# Substitutions in a helical minibinder against a Flavobacterium lipoprotein

The starting design was an 84-residue minibinder that lay against a Flavobacterium lipoprotein with two helices. All structures and binding effects here were computed by models, and none is an experimental finding.

Target: MKYRIFVKLFLISFVVGCSNSNTTNKFLLKIDSVIQETDSIHVFYTTNSTIEFNEKASFWKKVNGSSKNQKIEFLFPDTILPKQIRMDLGNNINQQEIVLNKVDFQYKNKSFSLQGKEIYYYFRIDESVTELDKELGTLKRRDSLQARGPSLYPKGDNLFNKLSKFQND

Starting design: NKRIEEIDKLIDELEKEFKKHKGIDPKKHYRRKAKILANRLDFLASENKDSEDGEKKFKRLKRRLEKLLKKVEKELKKLEKEEE

Backbone model:
């Protein structure tokens, strides 16, 4: 069996030392998504139970377009441990429908993953701007003249409760 | 397993709807759905690389989708020519 080879490779990884090892104290959000056109994702957060998001507690991330699933990482600022998260999945008016496969949260050595329909136990769409097909896992803007992409808000207290417990230690 | 079963069910439904409806617009809709399901299957396969049984199931479902896409493209080409 090849287990000793894998253990040695794992130990070699420890010796290399990651340049981002100090990021273990930062909150990391990751999504797996198909985003066909180059776009920018806007992430908003609060550090309490409110869902009254604002621009001062937010950041943008550019995403290069691809017809294949890609993992997109959102590293939160050093002192920020979000308890509510909103995601606006683009601002390119020419963006096609988006496939959202997975949402991951990581803090220190803990992680929590939402895949497929599980995502929508913790997030809800903003129905004024977003159409969701839960069966296909697709999101699109409701109006073709709208630049703001599909928008995901926390659903009830579910996200808040999970992130609060996840971050306590 | 549950996620594979969901895709399997969606492929079954898509195959039934494909045979049931005629015309360019329904066939374009089925092409779109099949492409989305193929992407989801690729994602699921990448998440389960170490499962030999899972890999067989993903390959089988992927072949079904590829066959359906080939049929849909062929019928769309015929329908577009007939409108000329």
């Amino acid at each position: 069996m090849k287990y000793r080879i894998f253990v040695k490779l794992f130990l070699i990884s420890f010796v290399v030392g990651c340049s981002n090892s100090n990021t273990t104290n930062k909150f990391l959000l990751k999504i797996d998504s198909v985003i066909q056109e180059t776009d920018s994702i806007h992430v908003f957060y609060t550090t309490n139970s409110t869902i009254e998001f604002n621009e001062k507690a937010s950041f943008w991330k550019k995403v290069n377009g691809s017809s294949k699933n890609q993992k997109i990482e959102f590293l939160f600022p050093d002192t920020i441990l979000p308890k509510q998260i909103r995601m606006d999945l683009g601002n390119n008016i020419n963006q096609q429908e988006i496939v959202l496969n997975k949402v991951d949260f990581q803090y220190k050595n803990k992680s929590f993953s939402l895949q497929g329909k599980e995502i929508y136990y913790y997030f809800r769409i903003d129905e004024s701007v977003t159409e969701l097909d839960k069966e296909l896992g697709t999101l699109k803007r409701r109006d073709s003249l709208q630049a703001r992409g599909p928008s995901l808000y926390p659903k009830g207290d579910n996200l808040f409760n999970k992130l609060s417990k996840f971050q306590n230690d | 397993n549950k996620r594979i079963e969901e895709i399997d069910k969606l492929i079954d439904e898509l195959e039934k709807e494909f045979k049931k409806h005629k015309g360019i617009d329904p066939k374009k809709h089925y092409r779109r759905k099949a492409k989305i399901l193929a992407n989801r299957l690729d994602f699921l396969a990448s998440e389960n690389k170490d499962s030999e049984d899972g890999e067989k199931k993903f390959k089988r479902l992927k072949r079904r989708l590829e066959k359906l896409l080939k049929k849909v493209e062929k019928e769309l080409k015929k329908l577009e020519k007939e409108e000329e």

The binder's second helix made most of the contacts. Its Phe43 lay among target Asp32, Asn69, Asn101, Lys102 and Gln115, while its Ile36, Leu37 and Arg40 gathered around target Leu136. Binder Arg32 and Glu47 formed salt bridges with target Glu97 and Lys102, respectively. From the first helix, Arg3 paired with target Glu118 and Leu10 touched target Glu135.

Every substitution below was in the binder. Each mutant was built from and compared with the baseline, the best design up to that point.

## Arginine 32 to histidine, isoleucine 36 to leucine, arginine 40 to leucine

Arg32 had paired with target Glu97, Ile36 had packed against target Val99, Leu136 and Thr138, and Arg40 had hydrogen-bonded to the target's Glu135 backbone. Predicted binding was much weaker, with no reliable placement of the binder. Removing two polar anchors at once may have been responsible.

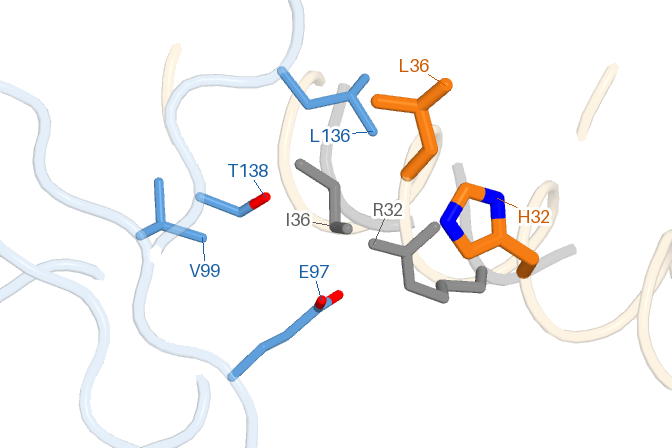
Leu36 and His32 near target Glu97, Val99, Leu136 and Thr138, overlaid on the baseline pose, with old side chains gray, new ones orange and target residues blue. These views use one predicted model apiece and draw its polar contacts as dashes; only those that persist from model to model count as bonds in the text.

## Leucine 10 to valine, phenylalanine 43 to histidine

Leu10 had rested on target Glu135, and Phe43 had occupied the patch around target Asn101. This mutant's predicted binding was far weaker. His43 hydrogen-bonded to target Asp32 but lost Gln115, and Val10 hardly reached Glu135. The smaller side chains probably gave up more packing than the bond repaid.

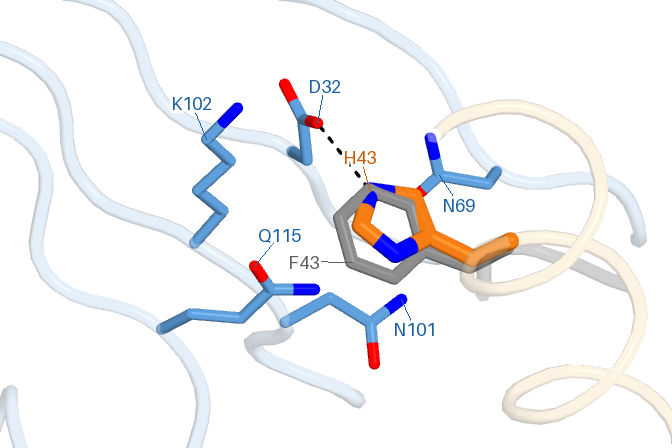
Phenylalanine 43 to histidine, with target Asp32, Asn69, Asn101, Lys102 and Gln115.

## Arginine 40 to glutamine, phenylalanine 43 to tryptophan

Arg40 had touched target Leu136 and bonded to the Glu135 backbone, while Phe43 had covered the neighboring, largely polar patch. Predicted binding became stronger, and this mutant became the baseline.

Gln40 packed against target Val99 and hydrogen-bonded to Asn101 and the Leu136 backbone. Trp43 kept all of phenylalanine's partners and added a hydrogen bond to target Asp32. Binder Arg3 left target Glu118 for the Glu135 backbone. Glutamine's amide can both donate and accept hydrogen bonds, and tryptophan combines a broad ring with a donor, so either substitution could have supplied the gain.

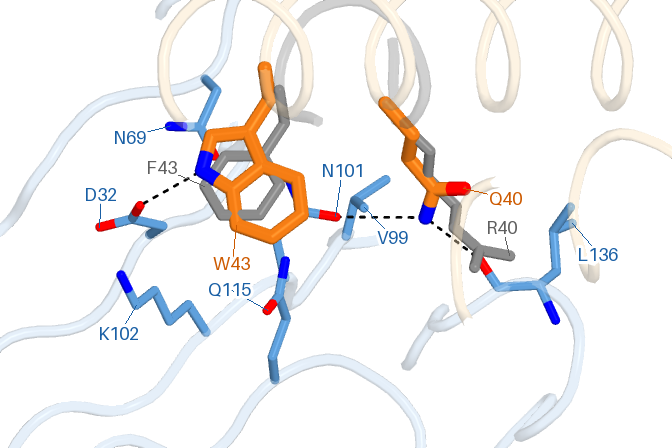
Trp43 and Gln40 with target Asp32, Asn69, Val99, Asn101, Lys102, Gln115 and Leu136.

## Glutamate 6 to aspartate, leucine 10 to asparagine, isoleucine 36 to valine

Glu6 had touched target Lys117, Leu10 target Glu135, and Ile36 target Val99, Leu136 and Thr138. The result was much weaker predicted binding. Asp6 formed a salt bridge with Lys117 and Asn10 bonded to the Glu135 backbone, but Val36 lost Leu136, and binder Gln40 lost target Val99 and Asn101. The new polar contacts apparently did not offset a looser center.

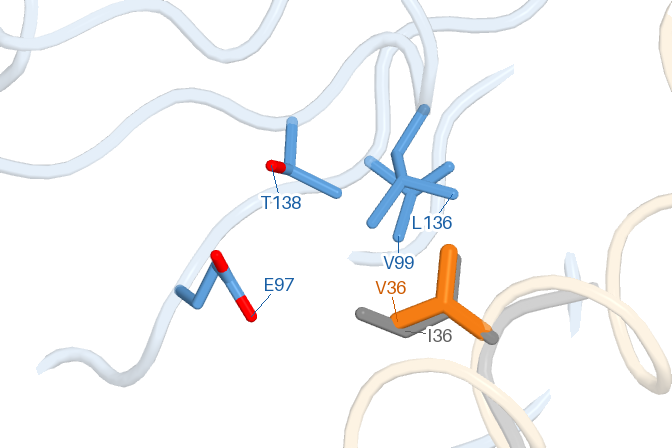
Isoleucine 36 to valine near target Glu97, Val99, Leu136 and Thr138, with the old binder overlaid on the new pose.

## Arginine 3 to phenylalanine, asparagine 39 to histidine, asparagine 48 to tyrosine

Arg3 and Asn39 had bonded to the target backbone at Glu135 and Ser67, respectively, while Asn48 had no lasting contact. Binding was predicted to be far weaker, and the pose was uncertain. Phenylalanine cannot replace arginine's hydrogen bond, which may have contributed.

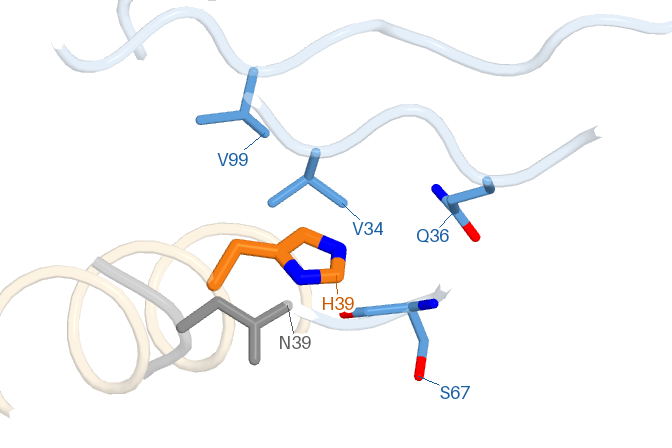
Asparagine 39 to histidine, with target Val34, Gln36, Ser67 and Val99.

## Arginine 3 to phenylalanine, isoleucine 36 to valine

Arg3 had held the target's Glu135 backbone, and Ile36 had sat against target Val99, Leu136 and Thr138. Predicted binding weakened. Val36 kept all three partners, whereas Phe3 lay on target Gln115 and Gly116 without a hydrogen bond, making position 3 the likelier cause.

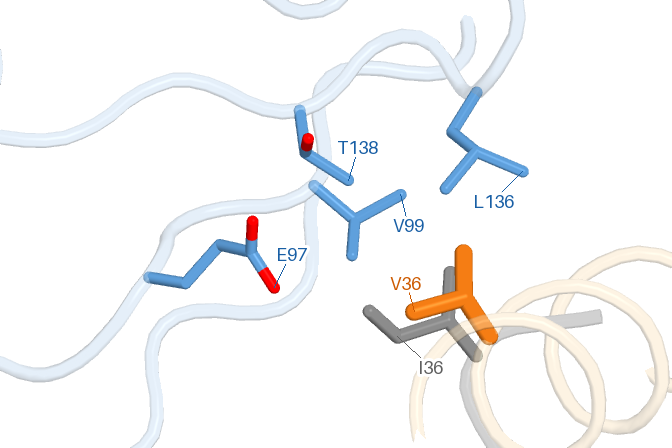
Isoleucine 36 to valine, with target Glu97, Val99, Leu136 and Thr138.

## Glutamate 6 to aspartate, tyrosine 30 to glutamine, isoleucine 36 to valine

Glu6 had packed against target Lys117 and Ile36 against target Val99, Leu136 and Thr138, while Tyr30 had no steady partner. The mutant showed stronger predicted binding and became the baseline, joining Gln40 and Trp43 with these substitutions.

Asp6 made a salt bridge with Lys117, Val36 retained its partners, and Gln30 stayed off the target. The shorter acid may have placed its charge better, though no substitution was isolated. Asp6 and Val36 had fared badly alongside Asn10, suggesting that Leu10 mattered, that Gln30 helped indirectly, or both.

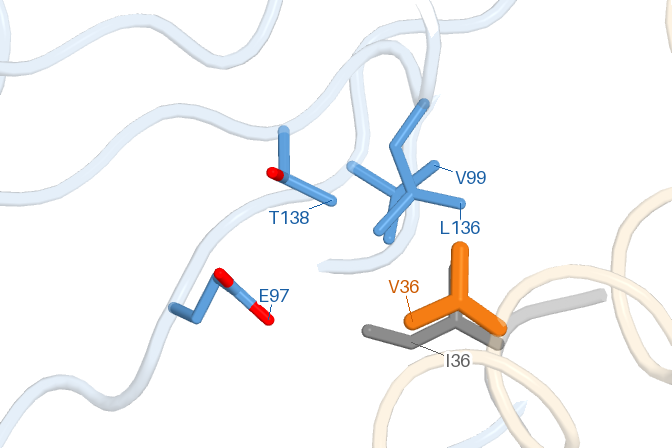
Val36 in place of isoleucine, beside target Glu97, Val99, Leu136 and Thr138.

## Leucine 10 to asparagine, serine 51 to aspartate

Leu10 had leaned on target Glu135, and Ser51, in a loop, had no stable contact. Weaker predicted binding followed. Asp51 found no partner. Asn10 bonded to the Glu135 backbone, but binder Arg3 lost its backbone bonds to target Glu135 and Leu136, so asparagine may have displaced a better donor.

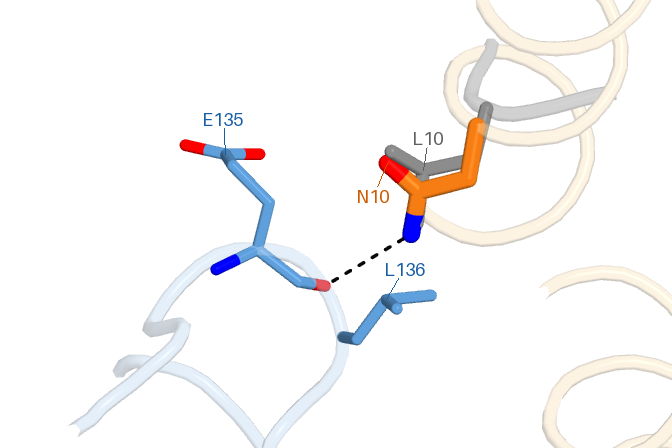
Leucine 10 to asparagine, with target Glu135 and Leu136.

## Lysine 33 to valine, asparagine 39 to histidine

Lys33 had only grazed target Leu136, and Asn39 had bonded to the target's Ser67 backbone. Predicted binding was considerably weaker. Val33 packed against Leu136, and His39 kept the bond while touching target Val34. However, binder Arg3, Asp6 and Leu10 all lost contacts, suggesting that the local gains pulled the first helix out of position.

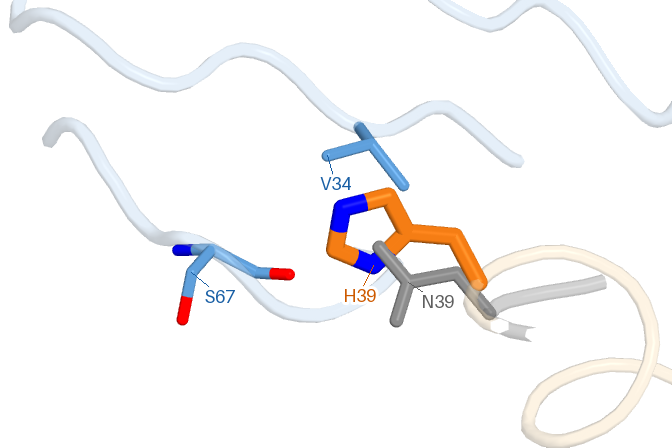
Asparagine 39 to histidine, with target Val34 and Ser67.

## Leucine 10 to asparagine, isoleucine 11 to valine, glutamate 84 to alanine

Of these residues, only Leu10 had a steady target partner, Glu135. The prediction was for much weaker binding. Asn10 again bonded to the Glu135 backbone while binder Arg3 lost both backbone bonds, and the salt bridge from binder Asp6 to target Lys117 disappeared. Val11 and Ala84 made no contacts, so any effect of theirs was presumably indirect.

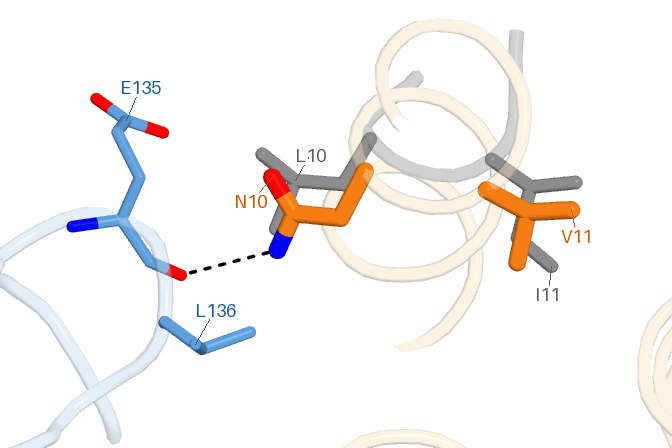
Asn10 and Val11 with target Glu135 and Leu136.

## Leucine 10 to valine, leucine 44 to glutamate

Leu10 had packed against target Glu135, and Leu44 had brushed target Gln115. Predicted binding weakened sharply. Val10 still touched Glu135 and Glu44 had no partner, but binder Arg3 lost its backbone bonds and Val36 left target Thr138. Either a shorter side chain or an added charge could have shifted the fit.

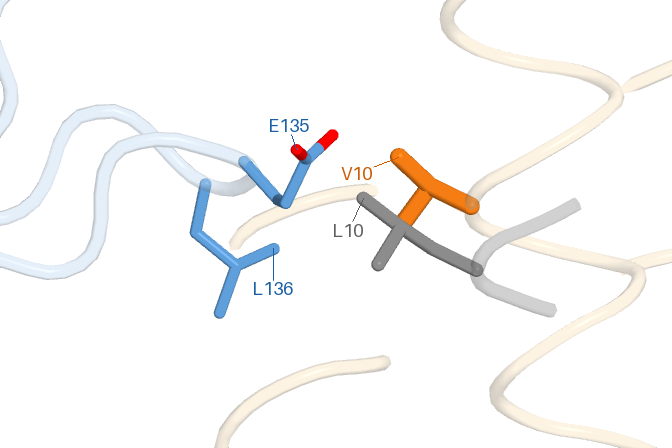
Leucine 10 to valine, with target Glu135 and Leu136.

## Arginine 3 to phenylalanine, asparagine 39 to histidine

Arg3 had touched target Gln115 and bonded to the Glu135 and Leu136 backbone, while Asn39 had bonded to the target's Ser67 backbone. Predicted binding was far weaker, without a dependable pose. Each substitution had allowed a pose in another mutant, so disturbing both anchors together was probably too much.

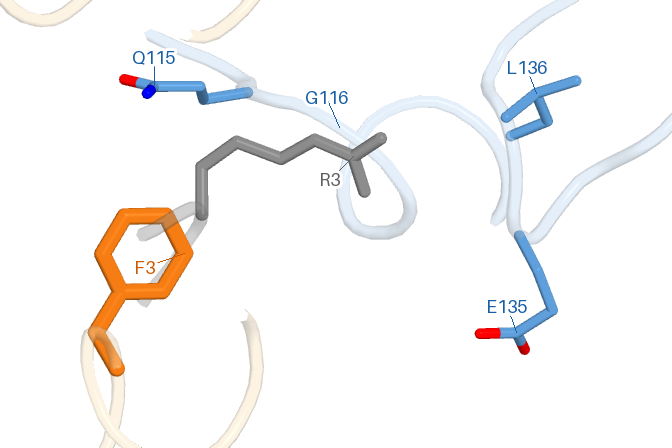
Arginine 3 to phenylalanine near target Gln115, Gly116, Glu135 and Leu136, overlaid on the baseline pose.

## Asparagine 1 to tyrosine, leucine 10 to alanine

Asn1 had hydrogen-bonded to target Gln115, and Leu10 had covered target Glu135. This pair gave much weaker predicted binding. Tyr1 made no lasting contact, Ala10 scarcely reached target Leu136, and binder Arg3 again lost its backbone bonds. Leucine's bulk may have helped keep the first helix seated.

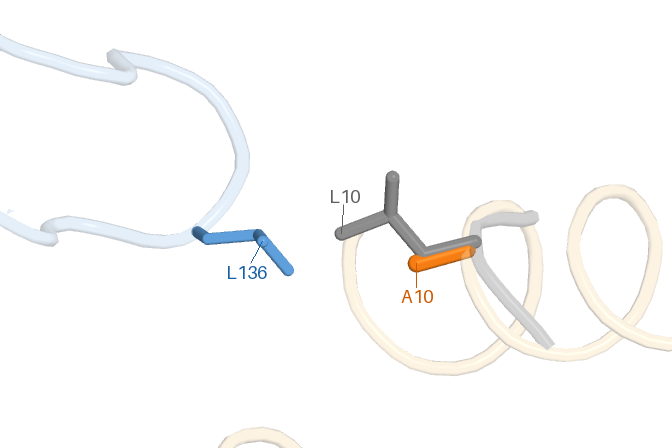
Leucine 10 to alanine near target Leu136, with the old binder overlaid on the new pose.

## Arginine 32 to phenylalanine, glutamate 47 to leucine

Arg32 had paired with target Glu97, and Glu47 with target Lys102, despite lying near the like charge of target Asp32. Binding was predicted to be much weaker, and no trustworthy pose emerged. Nonpolar replacements removed the salt bridges at both ends of the second helix's contact, a plausible cause.

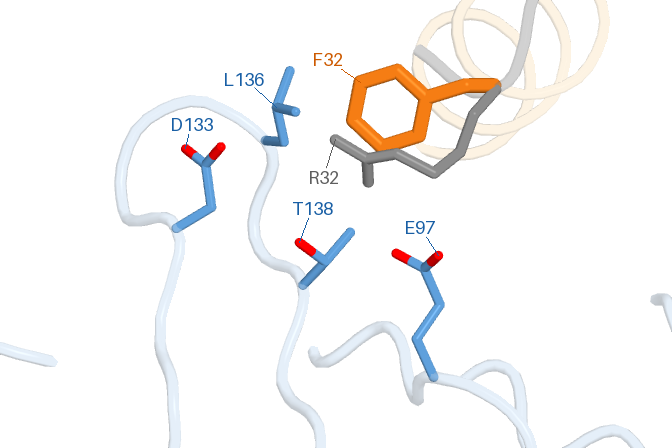
Arginine 32 to phenylalanine, with target Glu97, Asp133, Leu136 and Thr138.

## Lysine 2 to arginine, leucine 37 to lysine, glutamine 40 to glutamate

Lys2 had no steady contact, Leu37 had packed against target Leu136, and Gln40 had engaged target Val99, Asn101 and the Leu136 backbone. Predicted binding came out far weaker. Arg2 stayed unengaged, and Lys37 kept Leu136 while bonding to the Glu135 backbone, but Glu40 only skimmed Asn101. Glutamate lacks glutamine's donor group, which probably cost it the backbone bond.

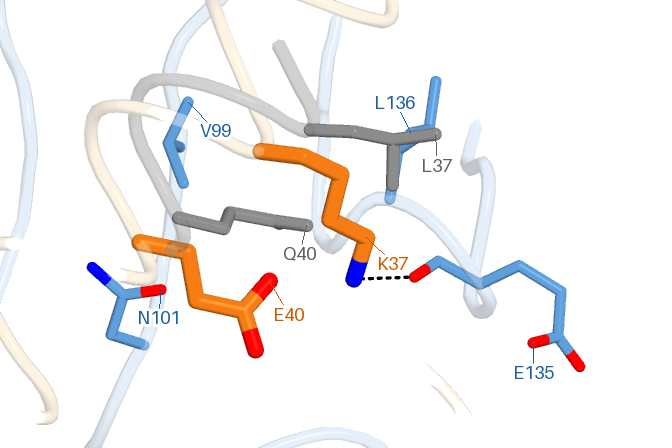
Glu40 and Lys37 with target Val99, Asn101, Glu135 and Leu136.

## Lysine 33 to leucine, leucine 37 to proline

Both residues had met target Leu136, Lys33 only lightly. The mutant had much weaker predicted binding and could not be placed reliably. Proline lacks the backbone NH that a helix needs and may have distorted the main binding helix.

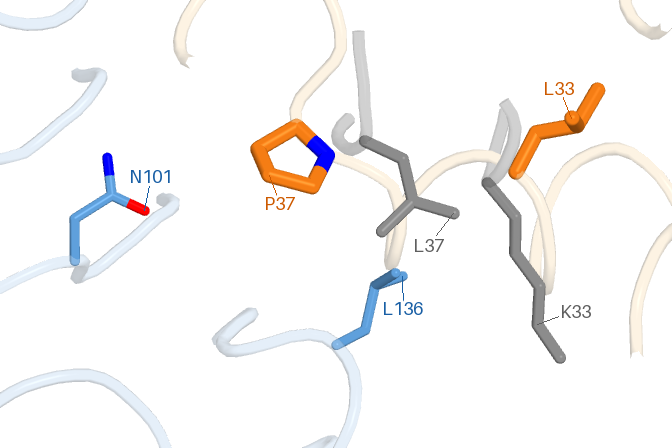
Leu33 and Pro37 near target Asn101 and Leu136, overlaid on the baseline pose.

## Aspartate 6 to glutamate, arginine 32 to asparagine, glutamine 40 to tryptophan

Asp6 and Arg32 had formed salt bridges with target Lys117 and Glu97, and Gln40 had linked target Asn101 to the Leu136 backbone. Predicted binding was greatly weakened, leaving the pose unresolved. Glu6 had been tolerated before, so the lost positive charge or the bulky tryptophan seemed likelier causes.

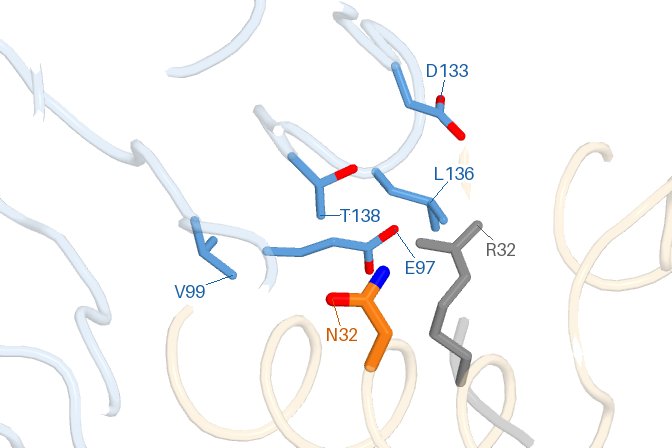
Arginine 32 to asparagine, with target Glu97, Val99, Asp133, Leu136 and Thr138.

## Lysine 33 to phenylalanine, glutamine 40 to leucine

Lys33 had lain at the edge of target Leu136, while Gln40 had touched target Val99 and bonded to Asn101 and the Leu136 backbone. Predicted binding was far weaker, with no convincing pose. Leucine could make neither hydrogen bond, though the ring at position 33 may also have interfered.

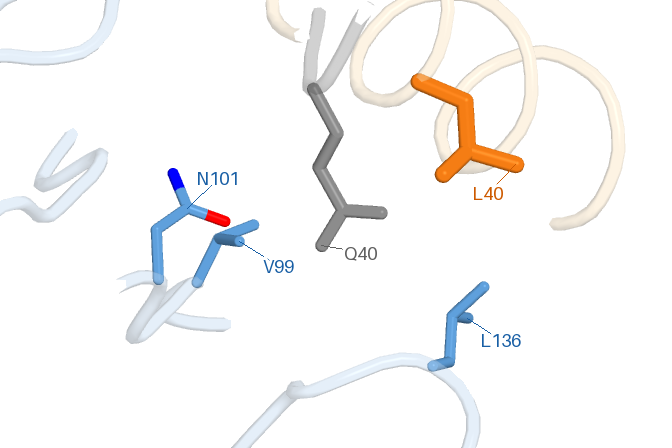
Glutamine 40 to leucine near target Val99, Asn101 and Leu136, overlaid on the baseline pose.

## The final design and what the target wants

The best design carried glutamate 6 to aspartate, tyrosine 30 to glutamine, isoleucine 36 to valine, arginine 40 to glutamine and phenylalanine 43 to tryptophan. Its predicted binding was much stronger than the starting design's, and its interface was modelled with confidence.

Final design: NKRIEDIDKLIDELEKEFKKHKGIDPKKHQRRKAKVLANQLDWLASENKDSEDGEKKFKRLKRRLEKLLKKVEKELKKLEKEEE

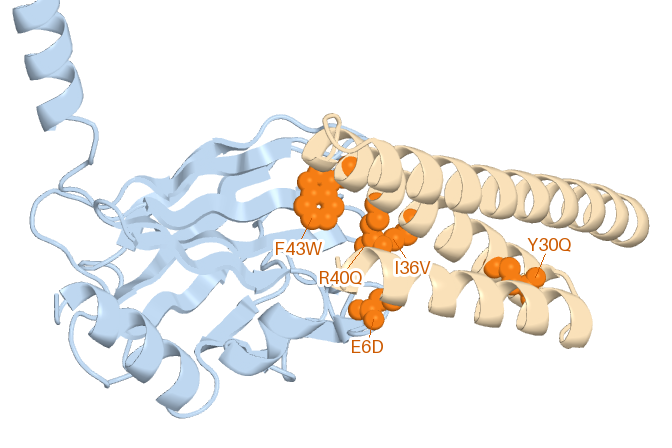
The final complex, with the target pale blue, the binder pale orange and side chains differing from the start as orange spheres.

Substitutions always came in groups, so individual preferences remained inferences. On the second helix, the predictions favored a large aromatic at position 43, over the target's Asn101 and Gln115. Tryptophan's bond to target Asp32 did not persist in the final model, so its packing was the steadier feature. They also favored glutamine at 40, linking target Asn101 to the Leu136 backbone, and aliphatic residues at 36 and 37 against target Leu136. Around this center, binder Arg32 and Glu47 matched the charges of target Glu97 and Lys102, and Asn39 held the target's Ser67 backbone.

On the first helix, the predictions favored arginine at 3 for the target's Glu135 and Leu136 backbone, aspartate at 6 for target Lys117, and leucine at 10 against Glu135. They disfavored mutants with smaller or polar residues at 10, phenylalanine at 3, histidine at 39 or 43, hydrophobic residues at 33, acidic or hydrophobic residues at 40, proline in the second helix, or no positive charge at 32.